An antibody Fv against the regulatory protein PhoB

The starting design is an antibody Fv whose VH and VL domains both lie against the phosphate regulon transcriptional regulatory protein PhoB (SphR) of Actinomycetes, taken here as a sequence that may be a single domain. All structures and binding effects described are computational predictions, with no experimental measurements behind them.

Target sequence: MPAVRRLQLGSLTIDTGRLTVEIDDEEVHLTPTELRILMLLTEEPGNVYSREKMAYTVWGYQWAGDSRVVDVHIQRLRKKIGSTRIETVRGFGYRFAG

Starting design: VH: EVKLEESGGGLVQPGGSMKLSCAASGFTFSDHLMDWVRQSPEKGLEWVAEIQSKASSYATNYAESVKGRFTISRDDSRSVVYLQMNNLKPEDTGIYYCTGKPPLYWGQGTTLTVSS VL: DIVLTQSPASLAVSLGQRATISCRASESRPPLFSQLYNWFQQKAGQPPKFLIYAASKLASGVPARFSGSGSGTDFSLIIHPVEEDDTAVYFCQQDRPNSVTFGGGTKLEIK

The predicted pose of the binder on its target:
Amino acid sequence: MPAVRRLQLGSLTIDTGRLTVEIDDEEVHLTPTELRILMLLTEEPGNVYSREKMAYTVWGYQWAGDSRVVDVHIQRLRKKIGSTRIETVRGFGYRFAG
Amino acid sequence: EVKLEESGGGLVQPGGSMKLSCAASGFTFSDHLMDWVRQSPEKGLEWVAEIQSKASSYATNYAESVKGRFTISRDDSRSVVYLQMNNLKPEDTGIYYCTGKPPLYWGQGTTLTVSS
Amino acid sequence: DIVLTQSPASLAVSLGQRATISCRASESRPPLFSQLYNWFQQKAGQPPKFLIYAASKLASGVPARFSGSGSGTDFSLIIHPVEEDDTAVYFCQQDRPNSVTFGGGTKLEIK
Repeated sequence: MPAVRRLQLGSLTIDTGRLTVEIDDEEVHLTPTELRILMLLTEEPGNVYSREKMAYTVWGYQWAGDSRVVDVHIQRLRKKIGSTRIETVRGFGYRFAG
Repeated sequence: EVKLEESGGGLVQPGGSMKLSCAASGFTFSDHLMDWVRQSPEKGLEWVAEIQSKASSYATNYAESVKGRFTISRDDSRSVVYLQMNNLKPEDTGIYYCTGKPPLYWGQGTTLTVSS
Repeated sequence: DIVLTQSPASLAVSLGQRATISCRASESRPPLFSQLYNWFQQKAGQPPKFLIYAASKLASGVPARFSGSGSGTDFSLIIHPVEEDDTAVYFCQQDRPNSVTFGGGTKLEIK
């Protein structure tokens, strides 16, 4: 079975092998943290991920900081890929909406 | 010092019910998800269920093998997580571990045996 | 779910030598997600003990003779030098949100 190297989500393309992201075939530079968040949210589009799960996925089990630091990175990611692609689900976390 | 202490295991007939408890101390229980992992000779270590913190509205997830039969819950005021197990089957037999800030802290486990 | 296959199922290693335990995942992951792979040690009659996280990082209190490496589908736990206290079963784990799975275990014996 071939590995999935390119994930196409509307105009958004994620190349998991090259670690690149494009919108309408224009490359968008993401930090490693932003890319990890985007790849997590797009594993199962529409699935809601809590800040705690996002923080531990990105920074690991020794992360002692406030999981709301995730909000800062979500804001940065929204500025780069569009504010409507990532939805806040109040009281639960975040999901990829398209 | 983090401590997790499971209780409530025992012998039960197939089709029966059992409720496990896990008392937690030494960390801020209400801020963290908790889960249950079981161990048997046939299947090894198998994740069973998780329950997230209040900040995530206590969202739960279950292994496919237990969906519809098991319910995880928590009481933050007592720092306890529970596992209600219904319609028990012989393949549910094993040692049930509670984990806190998974996979970091583990209890000693409580043994469930489902046999006629 | 991601199936983790460990090899060998058991090994016997002389005191002071190197033990190498392998874990292969059924699905490839980019290097950015190696933080989701962990190793545990379980001695007889005890619960699993957190040993290695993020494929290669030592958990608190774990001696430097333990090390982990790997990316993609292939991960290794290395114990060098092996000591008597290392007699145990070792498990790999992947900790993907909503999909936590463990390897079948590798029994280490000191000859």

Numbering runs sequentially along each chain. Binder residues carry a VH or VL label, and unlabelled residues belong to the target. CDR-L1 lies along the helix bearing L35, R36, M39 and E43, while CDR-H2 reaches S50, G91 and F92. Both domains meet the helical K53 and the loop residue Y61. Each candidate is built from and compared with the best design so far, called the reference.

The first candidate changes D to G at position 95 of VL, in CDR-L3, where the aspartate packs against Y61 and hydrogen bonds to it. It is a poorer predicted binder and yields no reliable pose. Glycine probably costs both a partner for the tyrosine hydroxyl and some loop rigidity.

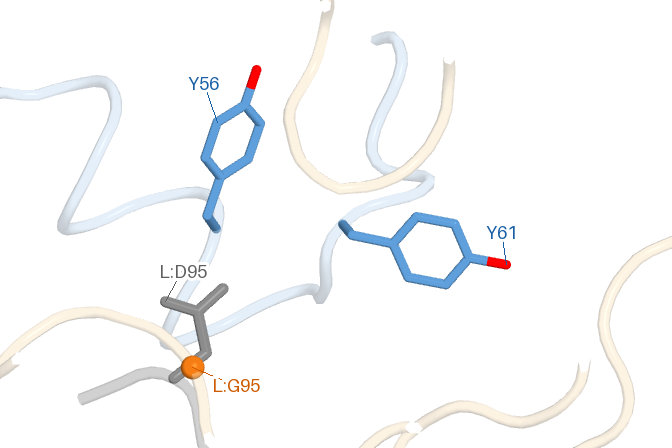
D to G at VL position 95 beside Y56 and Y61, with the old side chain gray, the new one orange and target residues blue. These views use one predicted model apiece and draw its polar contacts as dashes; a bond that most other predictions lack is treated as absent in the text.

The next pairs Q to L at VL position 35, in CDR-L1, with P to S at VL position 97, in CDR-L3. The glutamine hydrogen bonds to the backbone of T57, and the proline rests on L40, Y49 and K53. Computed binding goes down, and the pose is uncertain. Leucine cannot make that bond and serine offers less nonpolar surface, but their effects cannot be separated.

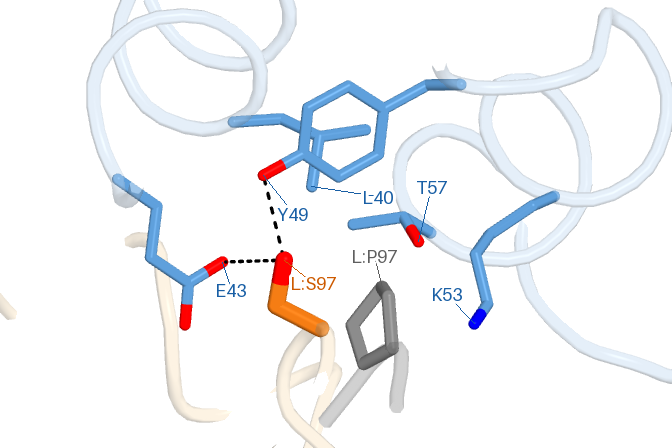
P to S at VL position 97, with L40, Y49 and K53.

Another candidate combines F to M at VL position 33 with R to S at VL position 96. The CDR-L1 phenylalanine sits against M39, and the CDR-L3 arginine forms a salt bridge with E43. The pair is expected to reduce affinity. No dependable structure emerges, though losing a positive charge beside a glutamate is a plausible cause.

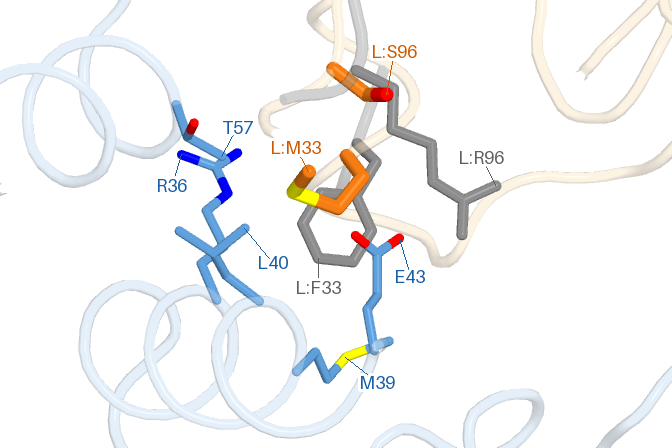
F to M at VL position 33 and R to S at VL position 96, overlaid on the reference pose near M39 and E43.

In CDR-H2, S to L at VH position 57 replaces a serine that hydrogen bonds to the backbone of G91 and touches F92. Predicted binding is weaker, with no well-defined pose. Leucine might seem a natural neighbor for a phenyl ring, but the site appears to prefer a small hydroxyl that can reach the backbone.

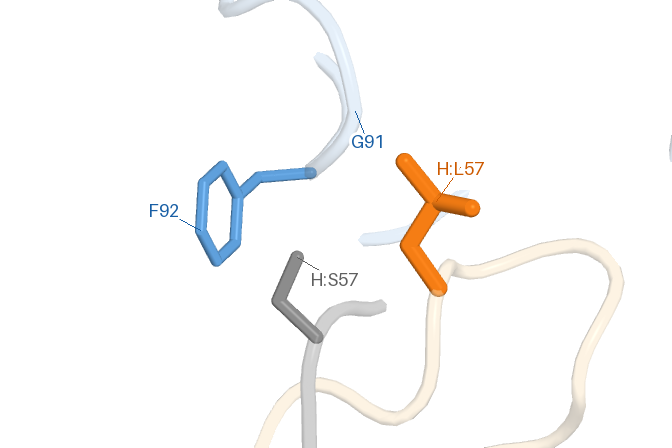
S to L at VH position 57, with G91 and F92.

Within CDR-L1, P to W at VL position 30 comes with L to F at VL position 32. The proline contacts M39, while the leucine lies on L19, L35 and R36 and bonds to R36 through its backbone. Predicted binding is about the same, so the reference stands. The phenylalanine keeps the leucine's contacts, and the tryptophan extends over M39, L40 and E43. VL Y53 gains contact with Y61, but VL N38 and VL D95 lose theirs, which may cancel the benefit.

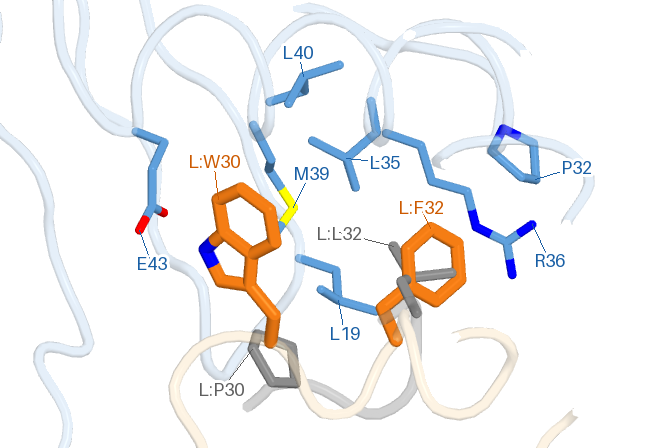
P to W at VL position 30 and L to F at VL position 32, with L19, L35, R36, M39, L40 and E43.

S to H at VH position 53 alters a CDR-H2 residue that only grazes E52. The substitution is predicted to diminish binding sharply, and the complex cannot be placed with confidence. So slight a contact hardly explains this; perhaps the loop has no room for a ring.

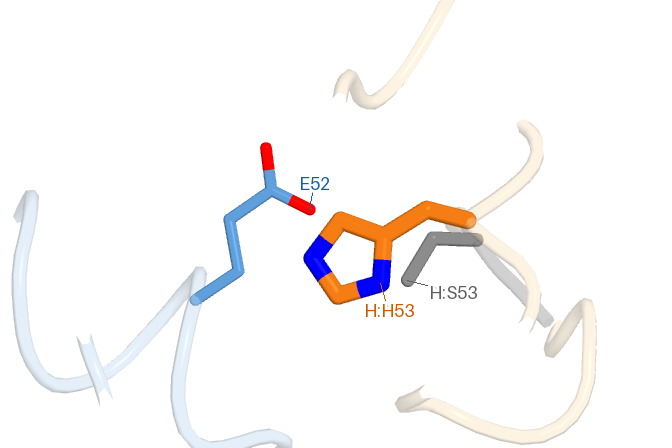
S to H at VH position 53, overlaid on the reference pose beside E52.

The same serine near E52 changes again, S to N at VH position 53, together with F to R at VL position 33, against M39. This is a much poorer predicted binder, without a trustworthy pose. Asparagine may crowd the serine's place, and arginine brings charge to a nonpolar patch near R36. Either could be responsible.

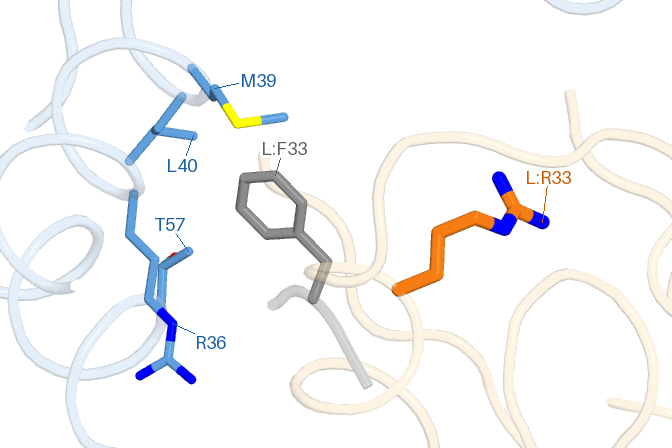
F to R at VL position 33, overlaid on the reference pose with R36, M39 and L40.

L to H at VH position 33 is then joined with F to Y at VL position 33. The CDR-H1 leucine packs against K53 and makes a backbone hydrogen bond to E52; the phenylalanine is the one on M39. Computed binding falls steeply, and the pose is unresolved. Both substitutions add polar groups where hydrocarbon did the packing, which may be costly.

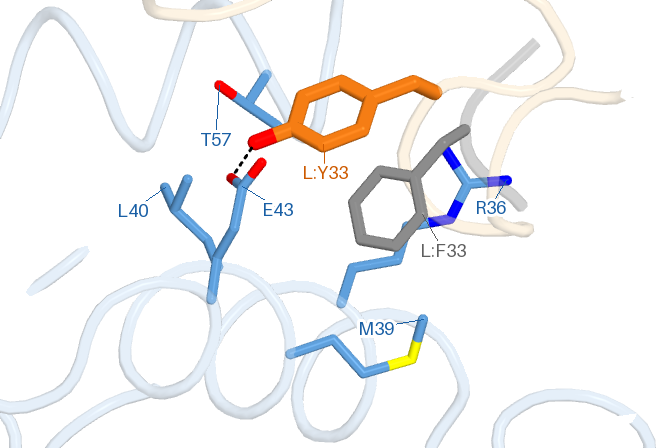
F to Y at VL position 33, with R36, M39, L40 and E43.

A further candidate has L to H at VL position 32, on the patch of L19, L35 and R36, and P to V at VL position 97, against L40, Y49 and K53. Predicted binding is weaker, and no firm pose results. Histidine may be too polar for a patch that accommodates leucine or phenylalanine, though the valine could also contribute.

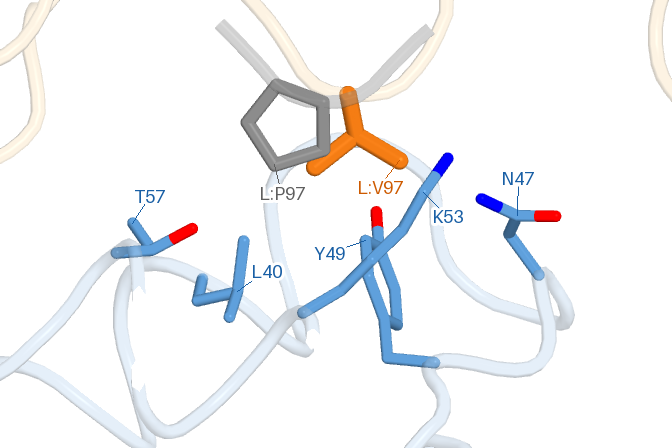
P to V at VL position 97, with L40, Y49 and K53.

L to V at VH position 33 shortens the residue that meets E52 and K53. With it comes Y to L at VL position 53, a framework site that packs on Q62 and hydrogen bonds to it. Computed binding is essentially unchanged, and neither substitution is kept. The valine only brushes E52, while the new leucine settles against Y61, possibly making up for the lost contacts.

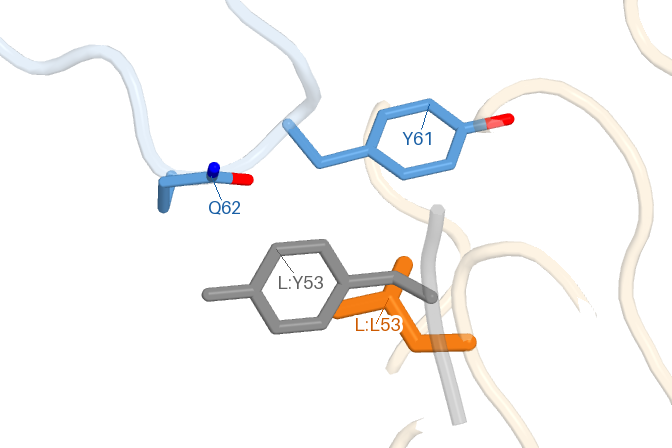
Y to L at VL position 53, with Y61 and Q62.

P to S at VL position 30 removes the proline ring that lies on M39. Expected affinity stays about level, and the reference is retained. The serine scarcely reaches M39, and VL L32 loses its backbone bond to R36. Neither interaction seems decisive.

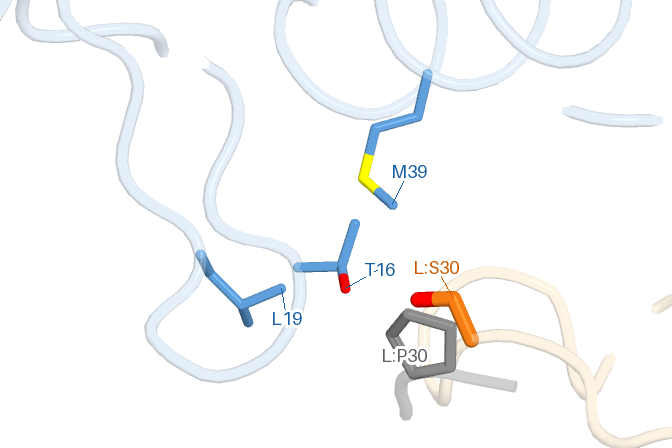
P to S at VL position 30, with T16, L19 and M39.

The next candidate carries F to L at VL position 33, the M39 contact, and R to K at VL position 96, the partner of E43. It is a far better predicted binder and becomes the reference. Leucine still packs on M39, while lysine lies against E43 and forms a salt bridge with E44. Elsewhere, VH P102 gains W63, VH P103 gains Q62 and A64, and VL Q35 loses its bond to T57. Keeping nonpolar character and positive charge while changing shape may let the Fv seat better, although neither substitution can be credited alone.

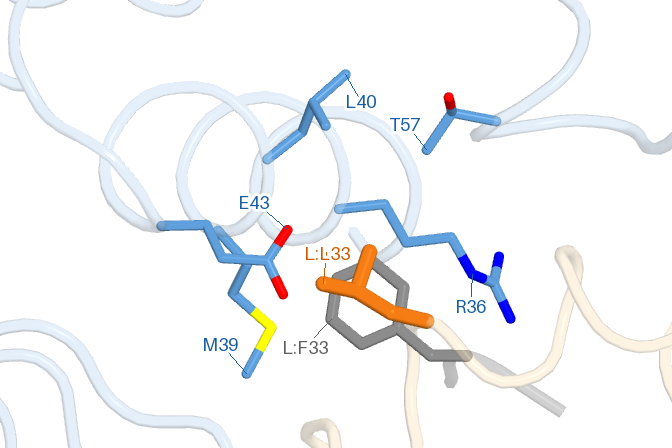
F to L at VL position 33, with R36, M39, L40 and E43.

On this background, Q to N at VL position 35 trims a side chain that now rests on R36 and V58. The substitution is expected to enhance affinity and is carried forward. The asparagine itself has no persistent target contact. VL P30 picks up E43, VL P31 reaches T16 and VH P103 meets Y56, while VH S56 loses its bond to E52 and VH K101 leaves Y56 and Y61. The benefit is presumably indirect, perhaps from freeing CDR-L1 to settle.

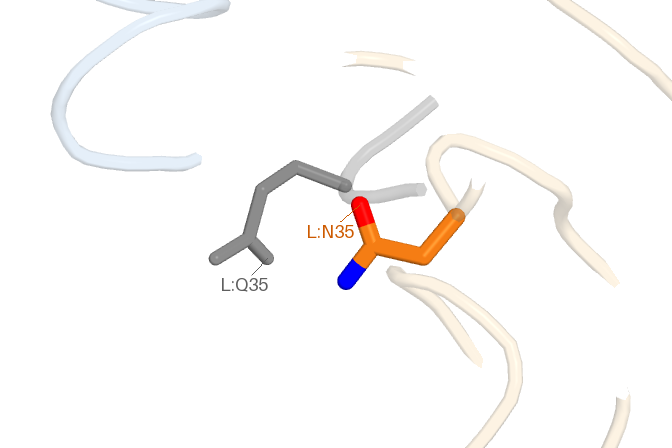
Q to N at VL position 35, with the earlier binder overlaid on the new pose and no target residue near enough to draw.

L to P at VH position 104, a CDR-H3 contact with Y61, is now combined with P to S at VL position 97, where the proline currently touches Y49. Computed binding goes up, making this the reference. The new proline stays on Y61, and the serine hydrogen bonds to N47 and, through its backbone, to K53. VH S56 and VH K101 recover their lost contacts, although VH P103 leaves Y56 and VL Y53 gives up its Y61 packing and Q62 bond. The new polar bonds and a stiffer CDR-H3 may both help. The same serine appeared earlier in a poorer predicted binder, so accompanying substitutions evidently matter.

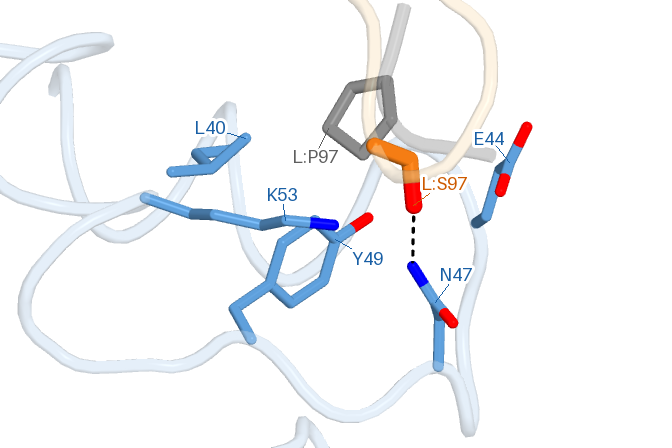
P to S at VL position 97, with N47, Y49 and K53.

K to T at VH position 101, in CDR-H3, is paired with L to P at VL position 33. The lysine lies along Y56 and Y61 and hydrogen bonds to the latter, while the leucine covers M39 and L40. Predicted binding is much weaker, and no credible pose is found. Threonine probably lacks the reach to span the tyrosines, and proline may distort CDR-L1.

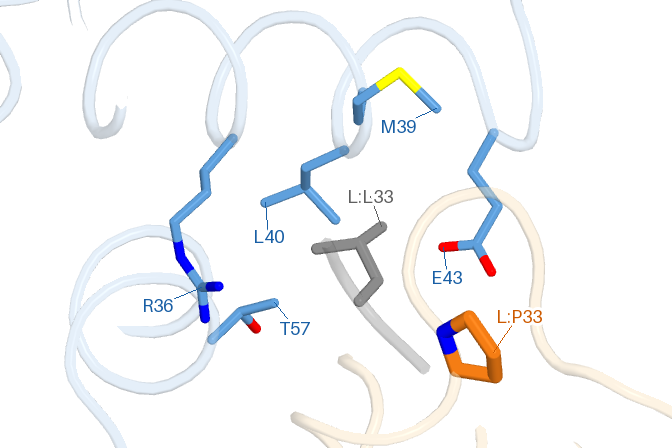
L to P at VL position 33, overlaid on the reference pose with M39 and L40.

The best design overall therefore carries L to P at VH position 104 and, in VL, F to L at 33, Q to N at 35, R to K at 96 and P to S at 97. It is a far better predicted binder than the start, with a confidently modelled interface.

Final design: VH: EVKLEESGGGLVQPGGSMKLSCAASGFTFSDHLMDWVRQSPEKGLEWVAEIQSKASSYATNYAESVKGRFTISRDDSRSVVYLQMNNLKPEDTGIYYCTGKPPPYWGQGTTLTVSS VL: DIVLTQSPASLAVSLGQRATISCRASESRPPLLSNLYNWFQQKAGQPPKFLIYAASKLASGVPARFSGSGSGTDFSLIIHPVEEDDTAVYFCQQDKSNSVTFGGGTKLEIK

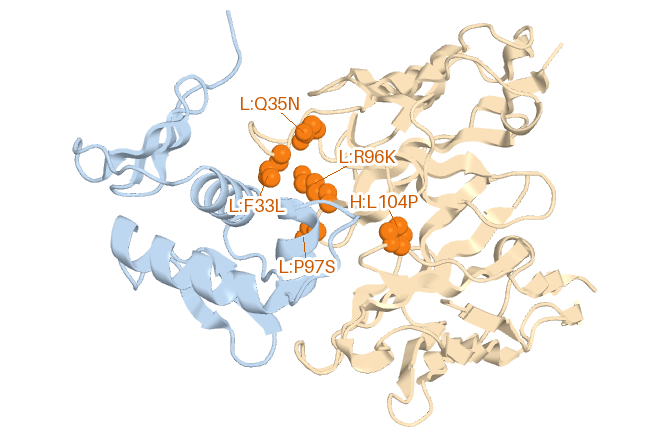
The whole final complex, with the target pale blue, the binder pale orange and side chains that differ from the start as orange spheres.

On this target, the predictions favor nonpolar side chains along the helix from L35 to L40: leucine or phenylalanine at VL 32 and leucine at VL 33. The neighboring E43 and E44 suit positive charge, supplied by VL R29 and VL K96. The tyrosines Y56 and Y61 are best served by packing together with hydrogen bonds, from VL D95 and the long VH K101, with CDR-H3 prolines extending the contact toward Q62 and W63. K53 pairs with VH E50 and VL N98. Small hydroxyl side chains fit at VH 53, VH 57 and, in the final context, VL 97, bonding to E52, G91 and N47 respectively.

The clearest things to avoid, each tested alone, are glycine at VL 95 and bulky replacements for the serines at VH 53 and 57. Paired substitutions also argue, less firmly, against polar residues at VL 32 and 33, proline at VL 33, loss of charge at VL 96 and shortening VH K101. VL 30 tolerates varied side chains, and VL 35 is predicted to do better with a short amide that stays clear of the target.